# Reading a minibinder's interface, one mutant at a time

The surface this binder covers has two parts: a loop that offers backbone hydrogen bonds, and a helical stretch where hydrophobic side chains lie among charged ones. It belongs to the bacterial enzyme 2-C-methyl-D-erythritol 2,4-cyclodiphosphate synthase, and the 81-residue minibinder lays two helices against it.

Target sequence: MLDSTIRIGHGWDRHQLEKGRALVLMGIVIDSEHGPVAHSDGDVVSHVVSDAILGALSCGDIGKVFPDDKSWTKDISGTELLQKTLEHVRKTNKVKVIQADVIVRLEEPRLSSYLGVIEERLSLILETENIRVTARHGEGIGAIGRKECIDATSVVLVQIEG

Starting binder: HLSKAEREAIAQKLQVRVDGVFEKISVVLPKINRAEKKIEAQGGPGAPKASLDRLARLQARLAKLLVQARILMKRINALRQ

Folding the sequences together gives this model.
Amino acid sequence: MLDSTIRIGHGWDRHQLEKGRALVLMGIVIDSEHGPVAHSDGDVVSHVVSDAILGALSCGDIGKVFPDDKSWTKDISGTELLQKTLEHVRKTNKVKVIQADVIVRLEEPRLSSYLGVIEERLSLILETENIRVTARHGEGIGAIGRKECIDATSVVLVQIEG
Amino acid sequence: HLSKAEREAIAQKLQVRVDGVFEKISVVLPKINRAEKKIEAQGGPGAPKASLDRLARLQARLAKLLVQARILMKRINALRQ
Repeated sequence: MLDSTIRIGHGWDRHQLEKGRALVLMGIVIDSEHGPVAHSDGDVVSHVVSDAILGALSCGDIGKVFPDDKSWTKDISGTELLQKTLEHVRKTNKVKVIQADVIVRLEEPRLSSYLGVIEERLSLILETENIRVTARHGEGIGAIGRKECIDATSVVLVQIEG
Repeated sequence: HLSKAEREAIAQKLQVRVDGVFEKISVVLPKINRAEKKIEAQGGPGAPKASLDRLARLQARLAKLLVQARILMKRINALRQ
């Protein structure tokens, strides 16, 4: 008997925040005084979903699959990276993303006006309506609450079809 | 009658258009957020009609942009199988 065709993946990403840097989530520019310190656009949502997909398929992580020493990876957007992640895993497997859940932790700004559009873009790229993106504050506590960082986690459920 | 290469070339041009739609969405969303905050400060449903009408127009623009994104992405997905 073959193993189950259902796999779970998990991703986590964190970046220091710095005043004046752009904040981008699923390619949506957020009106914010601070944004992540990153070589890329710092799109933690795109990144954690990409890592979760790679993890579900035992394909390494973003850094191993997309080394930053190539010219084409230097200025790649998070959404483009996510699309290339799907292309990569689909080279050897017929992969369907069943569900993705993302929690973003950020003290400011409030993301409520943006979350629906973030979910929509993620849904369009992953080709599933089973998407949730939620935001949590730090409640003034810890590095999130002191506005020092943004982080995100993602869980994805994928199906490998034959 | 289109080859895989021809379909991918079209899909890439459509992807540029999708990215452009989301750039426009990124302009509209902060305006919606500010309009919502203004209405909240003005008493919510009791806010001036002009404030409520502006929010409705911004929301309608967002909805149209999302429809455009969905149509374009469906075409891209069909071209790529």

Nothing here is measured by experiment; structures and binding effects are all computed. Each mutant is built on, and compared with, the best design so far, called the reference. Mutations are always in the binder.

## The target's loop and the end of helix 2

The first mutant has tryptophan in place of Ser26, in helix 1, and tyrosine in place of Asn77, in helix 2. Ser26 rests against target Val29 and hydrogen-bonds to its backbone, while Asn77 lies against target Glu127. There is reason to expect that the pair makes binding much weaker. The mutant cannot be placed reliably on the target. Tryptophan may be too large for the serine's spot, though either mutation could be responsible.

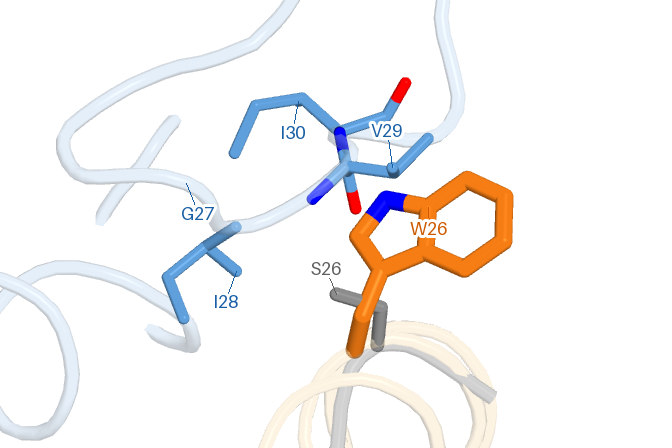
Tryptophan (orange) in place of Ser26 (gray), overlaid on the reference pose, with target residues Gly27 to Ile30 in blue. These views use one predicted model apiece and draw its polar contacts as dashes; the discussion ignores those that don't recur across predictions.

Next come valine in place of Leu66, which grazes target Val117 and Glu120, and glutamine in place of Asn77. Once these are introduced, the binder is predicted to become far weaker. No dependable complex emerges to explain why, a reminder that even conservative swaps can be costly.

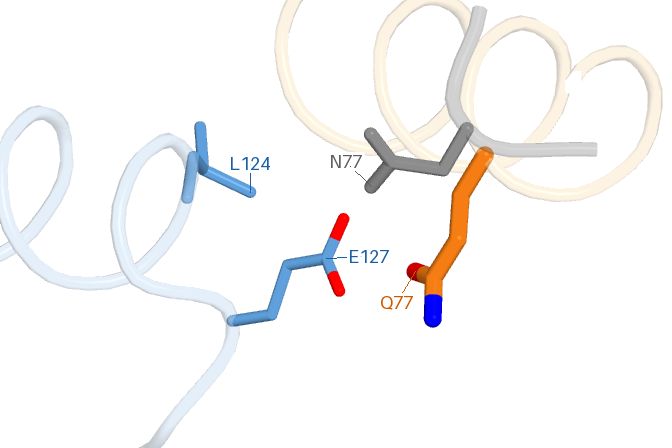
Glutamine in place of Asn77, with target Leu124 and Glu127.

## Around target Ile28 and Arg121

In helix 1, Phe22 nestles against target Ile28 and Arg121, and Asn33 hydrogen-bonds to target Ser113. The binder bearing asparagine in place of Phe22 and histidine in place of Asn33 is predicted to stick far worse than the reference. Its position is uncertain, plausibly because a small amide cannot cover the nonpolar surface that the ring does.

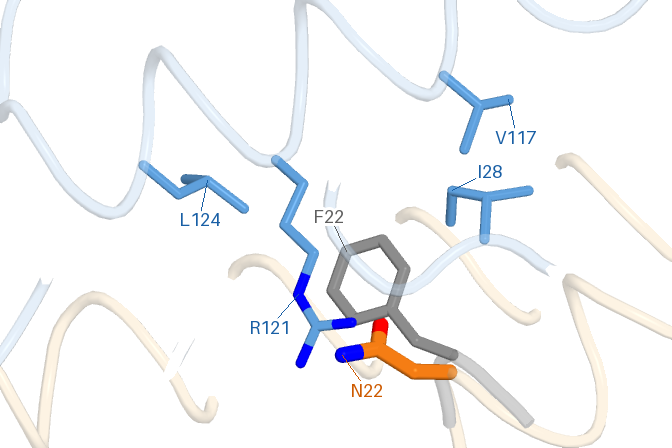
Asparagine in place of Phe22, overlaid on the reference pose, with target Ile28, Val117 and Arg121.

Another mutant combines glutamine in place of Phe22 with phenylalanine in place of Ala69, a helix 2 residue that just reaches target Leu124. We can expect these to weaken binding greatly. No convincing fit is found, so a ring added at 69 apparently does not make up for one removed at 22.

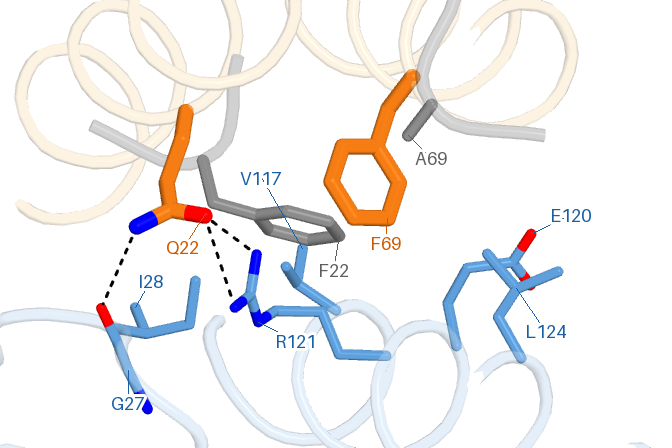
Glutamine in place of Phe22 and phenylalanine in place of Ala69, with target Ile28, Arg121 and Leu124.

Histidine in place of Phe22 comes with glutamate in place of Asp19, which forms a salt bridge with target Arg121. With both introduced, predicted binding becomes much weaker. The complex is unresolved although a ring and a negative charge remain, which suggests that the ring's hydrophobicity, the acid's reach, or both matter.

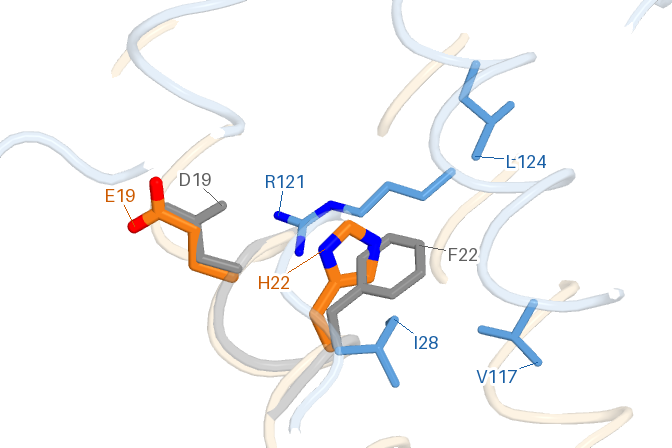
Histidine in place of Phe22 and glutamate in place of Asp19, overlaid on the reference pose, with target Ile28 and Arg121.

Beside target Val29 and Leu124, respectively, go lysine in place of Ser26 and valine in place of Ala69. This binder is computed to hold the target far less well than the reference. It has no trustworthy placement, and crowding at either site is a possible cause.

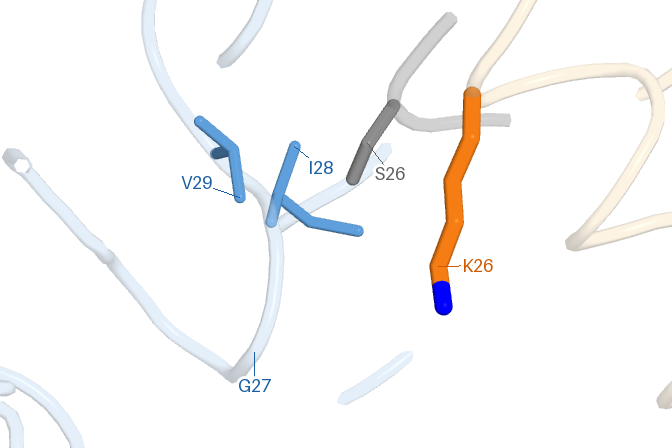
Lysine in place of Ser26, with target Gly27, Ile28 and Val29.

Phenylalanine in place of Ser26 and lysine in place of Asn77 alter the contacts with target Val29 and Glu127. The expectation is much weaker binding. Lysine could in principle pair with that glutamate, but no reliable structure shows it, and phenylalanine lacks serine's hydrogen-bonding hydroxyl.

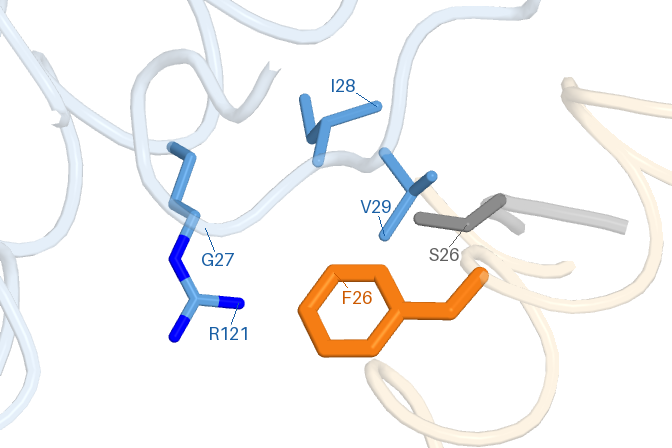
Phenylalanine in place of Ser26, with target Gly27, Ile28, Val29 and Arg121.

Now take phenylalanine in place of Asp19, the partner of target Arg121, and glutamate in place of Ala69. Once they are in, the modelled binder becomes far weaker. Its arrangement is unclear, but losing a salt bridge and setting a charge beside target Leu124 could each hurt. The starting design is still the reference.

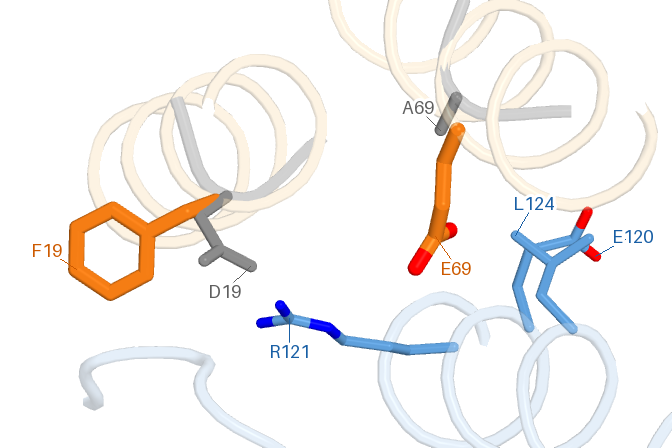
Phenylalanine in place of Asp19 and glutamate in place of Ala69, overlaid on the reference pose, with target Glu120, Arg121 and Leu124.

## Between the target's loop and its Ser113

The next mutant has alanine in place of Gly20, which makes no lasting target contact, and aspartate in place of Asn33, the partner of target Ser113. The binder bearing them is predicted to stick better than the reference, and both are carried forward. Asp33 keeps the same contacts and Ala20 gains none, so contacts alone do not explain this. Alanine may steady helix 1, or the charged aspartate may accept a stronger hydrogen bond.

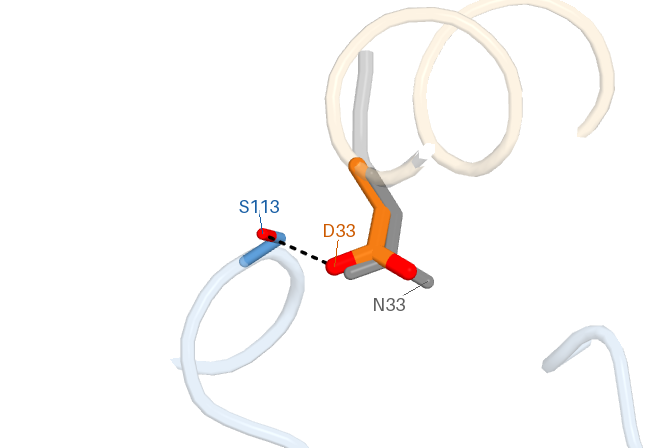
Aspartate in place of Asn33, with target Ser113.

One turn away, Pro30 leans on target Asp31 and Tyr114. There is reason to expect that asparagine in place of Pro30 makes binding much stronger, and this mutant becomes the reference. Asn30 keeps both contacts and adds hydrogen bonds to target Tyr114 and to the backbone of target Val29 and Asp31. Binder Asp33 now meets Tyr114 too. The amide probably helps by bridging the target's loop and helix, and removing proline may also relax helix 1.

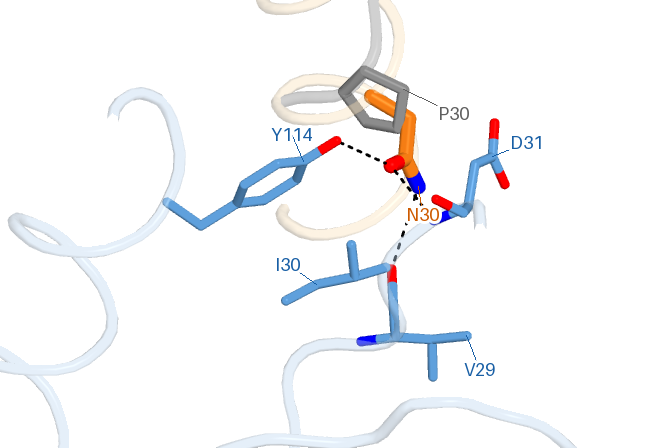
Asparagine in place of Pro30, with target Val29, Ile30, Asp31 and Tyr114.

Methionine in place of Ser26 changes only the serine bonded to the backbone of target Val29. Once it is introduced, the binder is predicted to become far weaker. No credible complex results. Here position 26 is tested alone, and all four larger replacements fit the inference that the loop needs a small hydrogen-bonding neighbor.

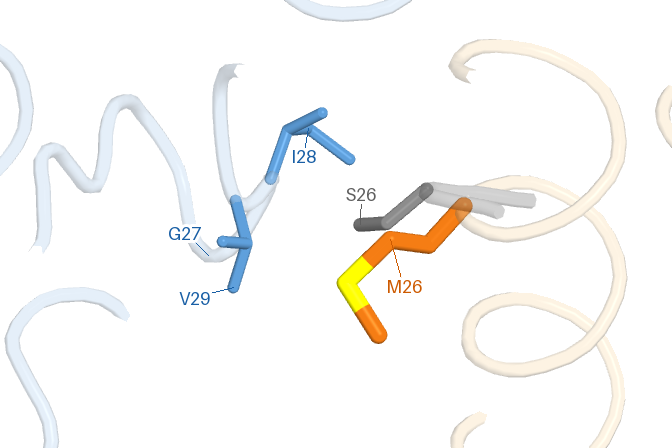
Methionine in place of Ser26, with target Gly27, Ile28 and Val29.

## Along the target's helical face

Binder Arg34 forms a salt bridge with target Asp31, and Leu62, in helix 2, presses on target Val117. With lysine in place of Arg34 and phenylalanine in place of Leu62, the binder is expected to stick far worse than the reference. Its placement is in doubt. Lysine may not match arginine's reach, or the rigid ring may fit poorly.

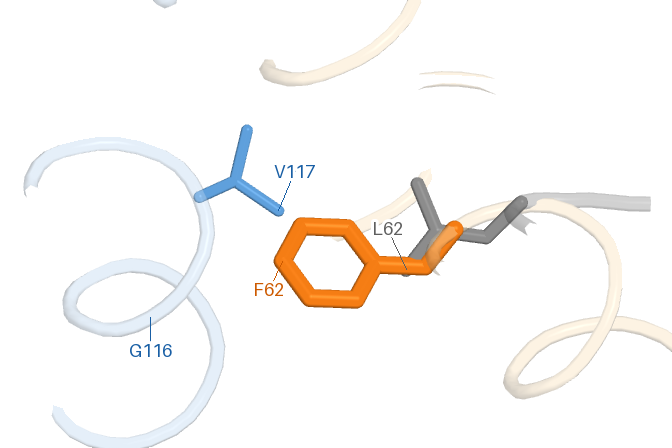
Phenylalanine in place of Leu62, overlaid on the reference pose, with target Gly116 and Val117.

Isoleucine in place of Val18 enlarges a helix 1 residue that brushes target Arg121. The calculations give reason to expect weaker binding. Ile18 makes no persistent target contact, which leaves the cause unclear.

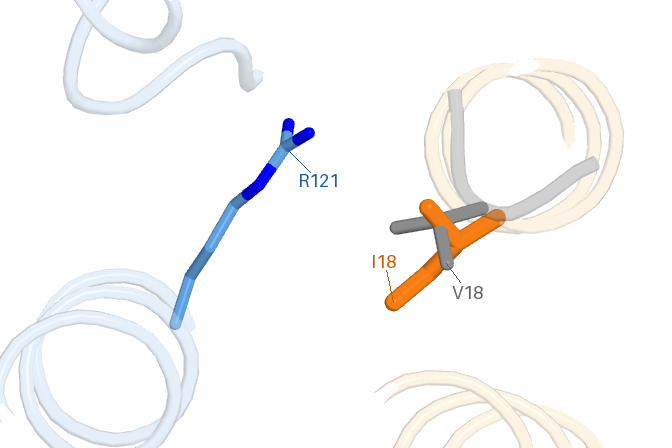
Isoleucine in place of Val18, with target Arg121.

Farther along helix 1, Glu36 hydrogen-bonds to target Ser113. Once methionine stands in place of Glu36, computed binding becomes much weaker. Met36 only skims the serine, so the lost hydrogen bond is the likely cost.

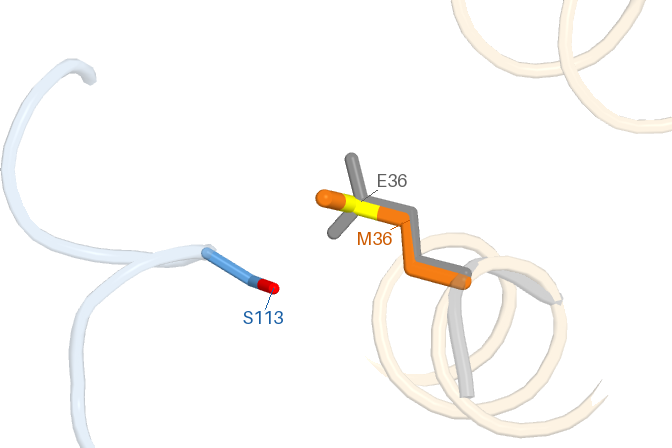
Methionine in place of Glu36, with target Ser113.

Helix 2 next receives lysine in place of Leu52, which has no stable target contact, and arginine in place of Leu62, beside target Val117. This binder is predicted to stick better than the reference, and both mutations are kept. Arg62 still lies against Val117, presumably through its hydrocarbon stem, while Lys52 finds no steady partner. With no new contact to explain the gain, neither mutation can take the credit.

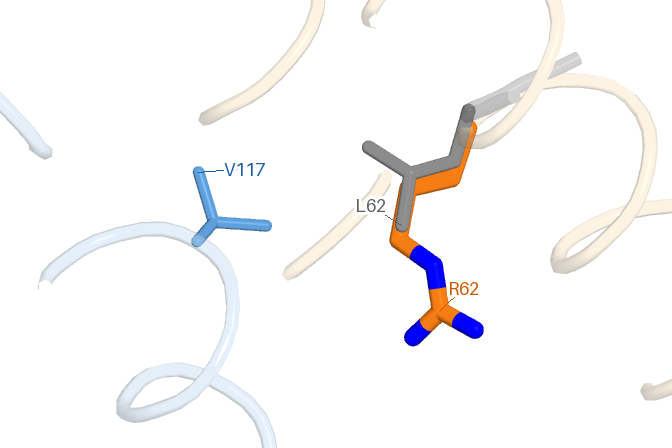
Arginine in place of Leu62, with target Val117.

Binder Leu29 sits against target Tyr114 and Val117, whereas Ile32 makes no consistent contact. Valine in place of Leu29, with glutamine in place of Ile32, is expected to make binding neither appreciably stronger nor weaker, so the reference stays. The valine keeps both contacts, Gln32 grazes target Ser113, and binder Leu66 settles against target Glu120. A smaller hydrophobic residue seems adequate at 29, at least in this pairing.

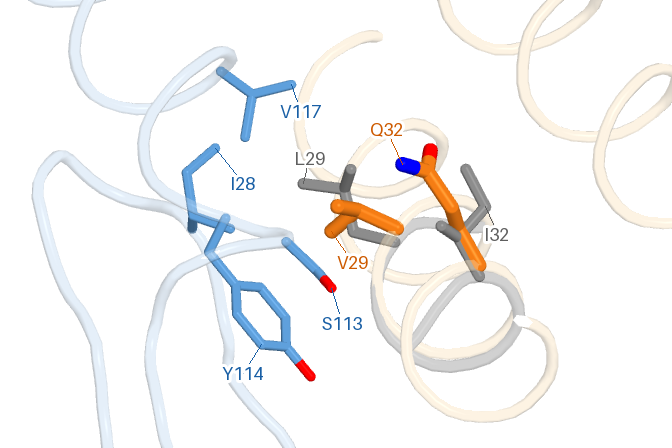
Valine in place of Leu29 and glutamine in place of Ile32, with target Ser113, Tyr114 and Val117.

At the binder's tail, Gln81 lightly touches target Glu127. With histidine in place of Gln81, predicted binding is about the same, and the reference is unchanged. His81 hydrogen-bonds to the glutamate, but such a bond at a chain end may be worth little in competition with water.

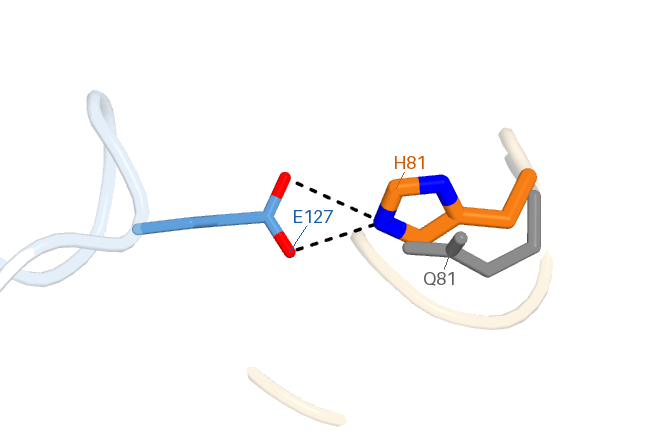
Histidine in place of Gln81, with target Glu127.

## The whole interface

The best design carries Ala20, Asn30, Asp33, Lys52 and Arg62. Its interface is modelled with confidence, and it is predicted to bind far better than the start.

Final binder: HLSKAEREAIAQKLQVRVDAVFEKISVVLNKIDRAEKKIEAQGGPGAPKASKDRLARLQARRAKLLVQARILMKRINALRQ

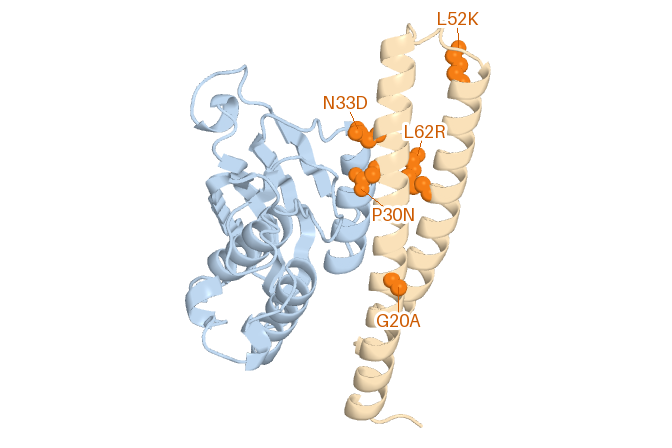
The final complex, with the target pale blue, the binder pale orange and the side chains that differ from the start as orange spheres.

The predictions favor a binder that meets the target's loop with compact hydrogen-bonding side chains: serine at 26 and asparagine at 30, the clearest single gain. They also favor acceptors at 33 and 36 facing target Ser113. Phe22 and an aliphatic residue at 29 cover target Ile28, Tyr114 and Val117, while Arg62, Leu66 and Met73 extend the packing from helix 2. The best design also keeps salt bridges from Asp19, Arg34 and Arg70 to target Arg121, Asp31 and Glu120, respectively, though none is tested alone.

The predictions argue against bulk at 26, methionine at 36 and isoleucine at 18. Polar residues at 22 and larger ones at 69 also look unfavorable, but that evidence comes only from paired mutations.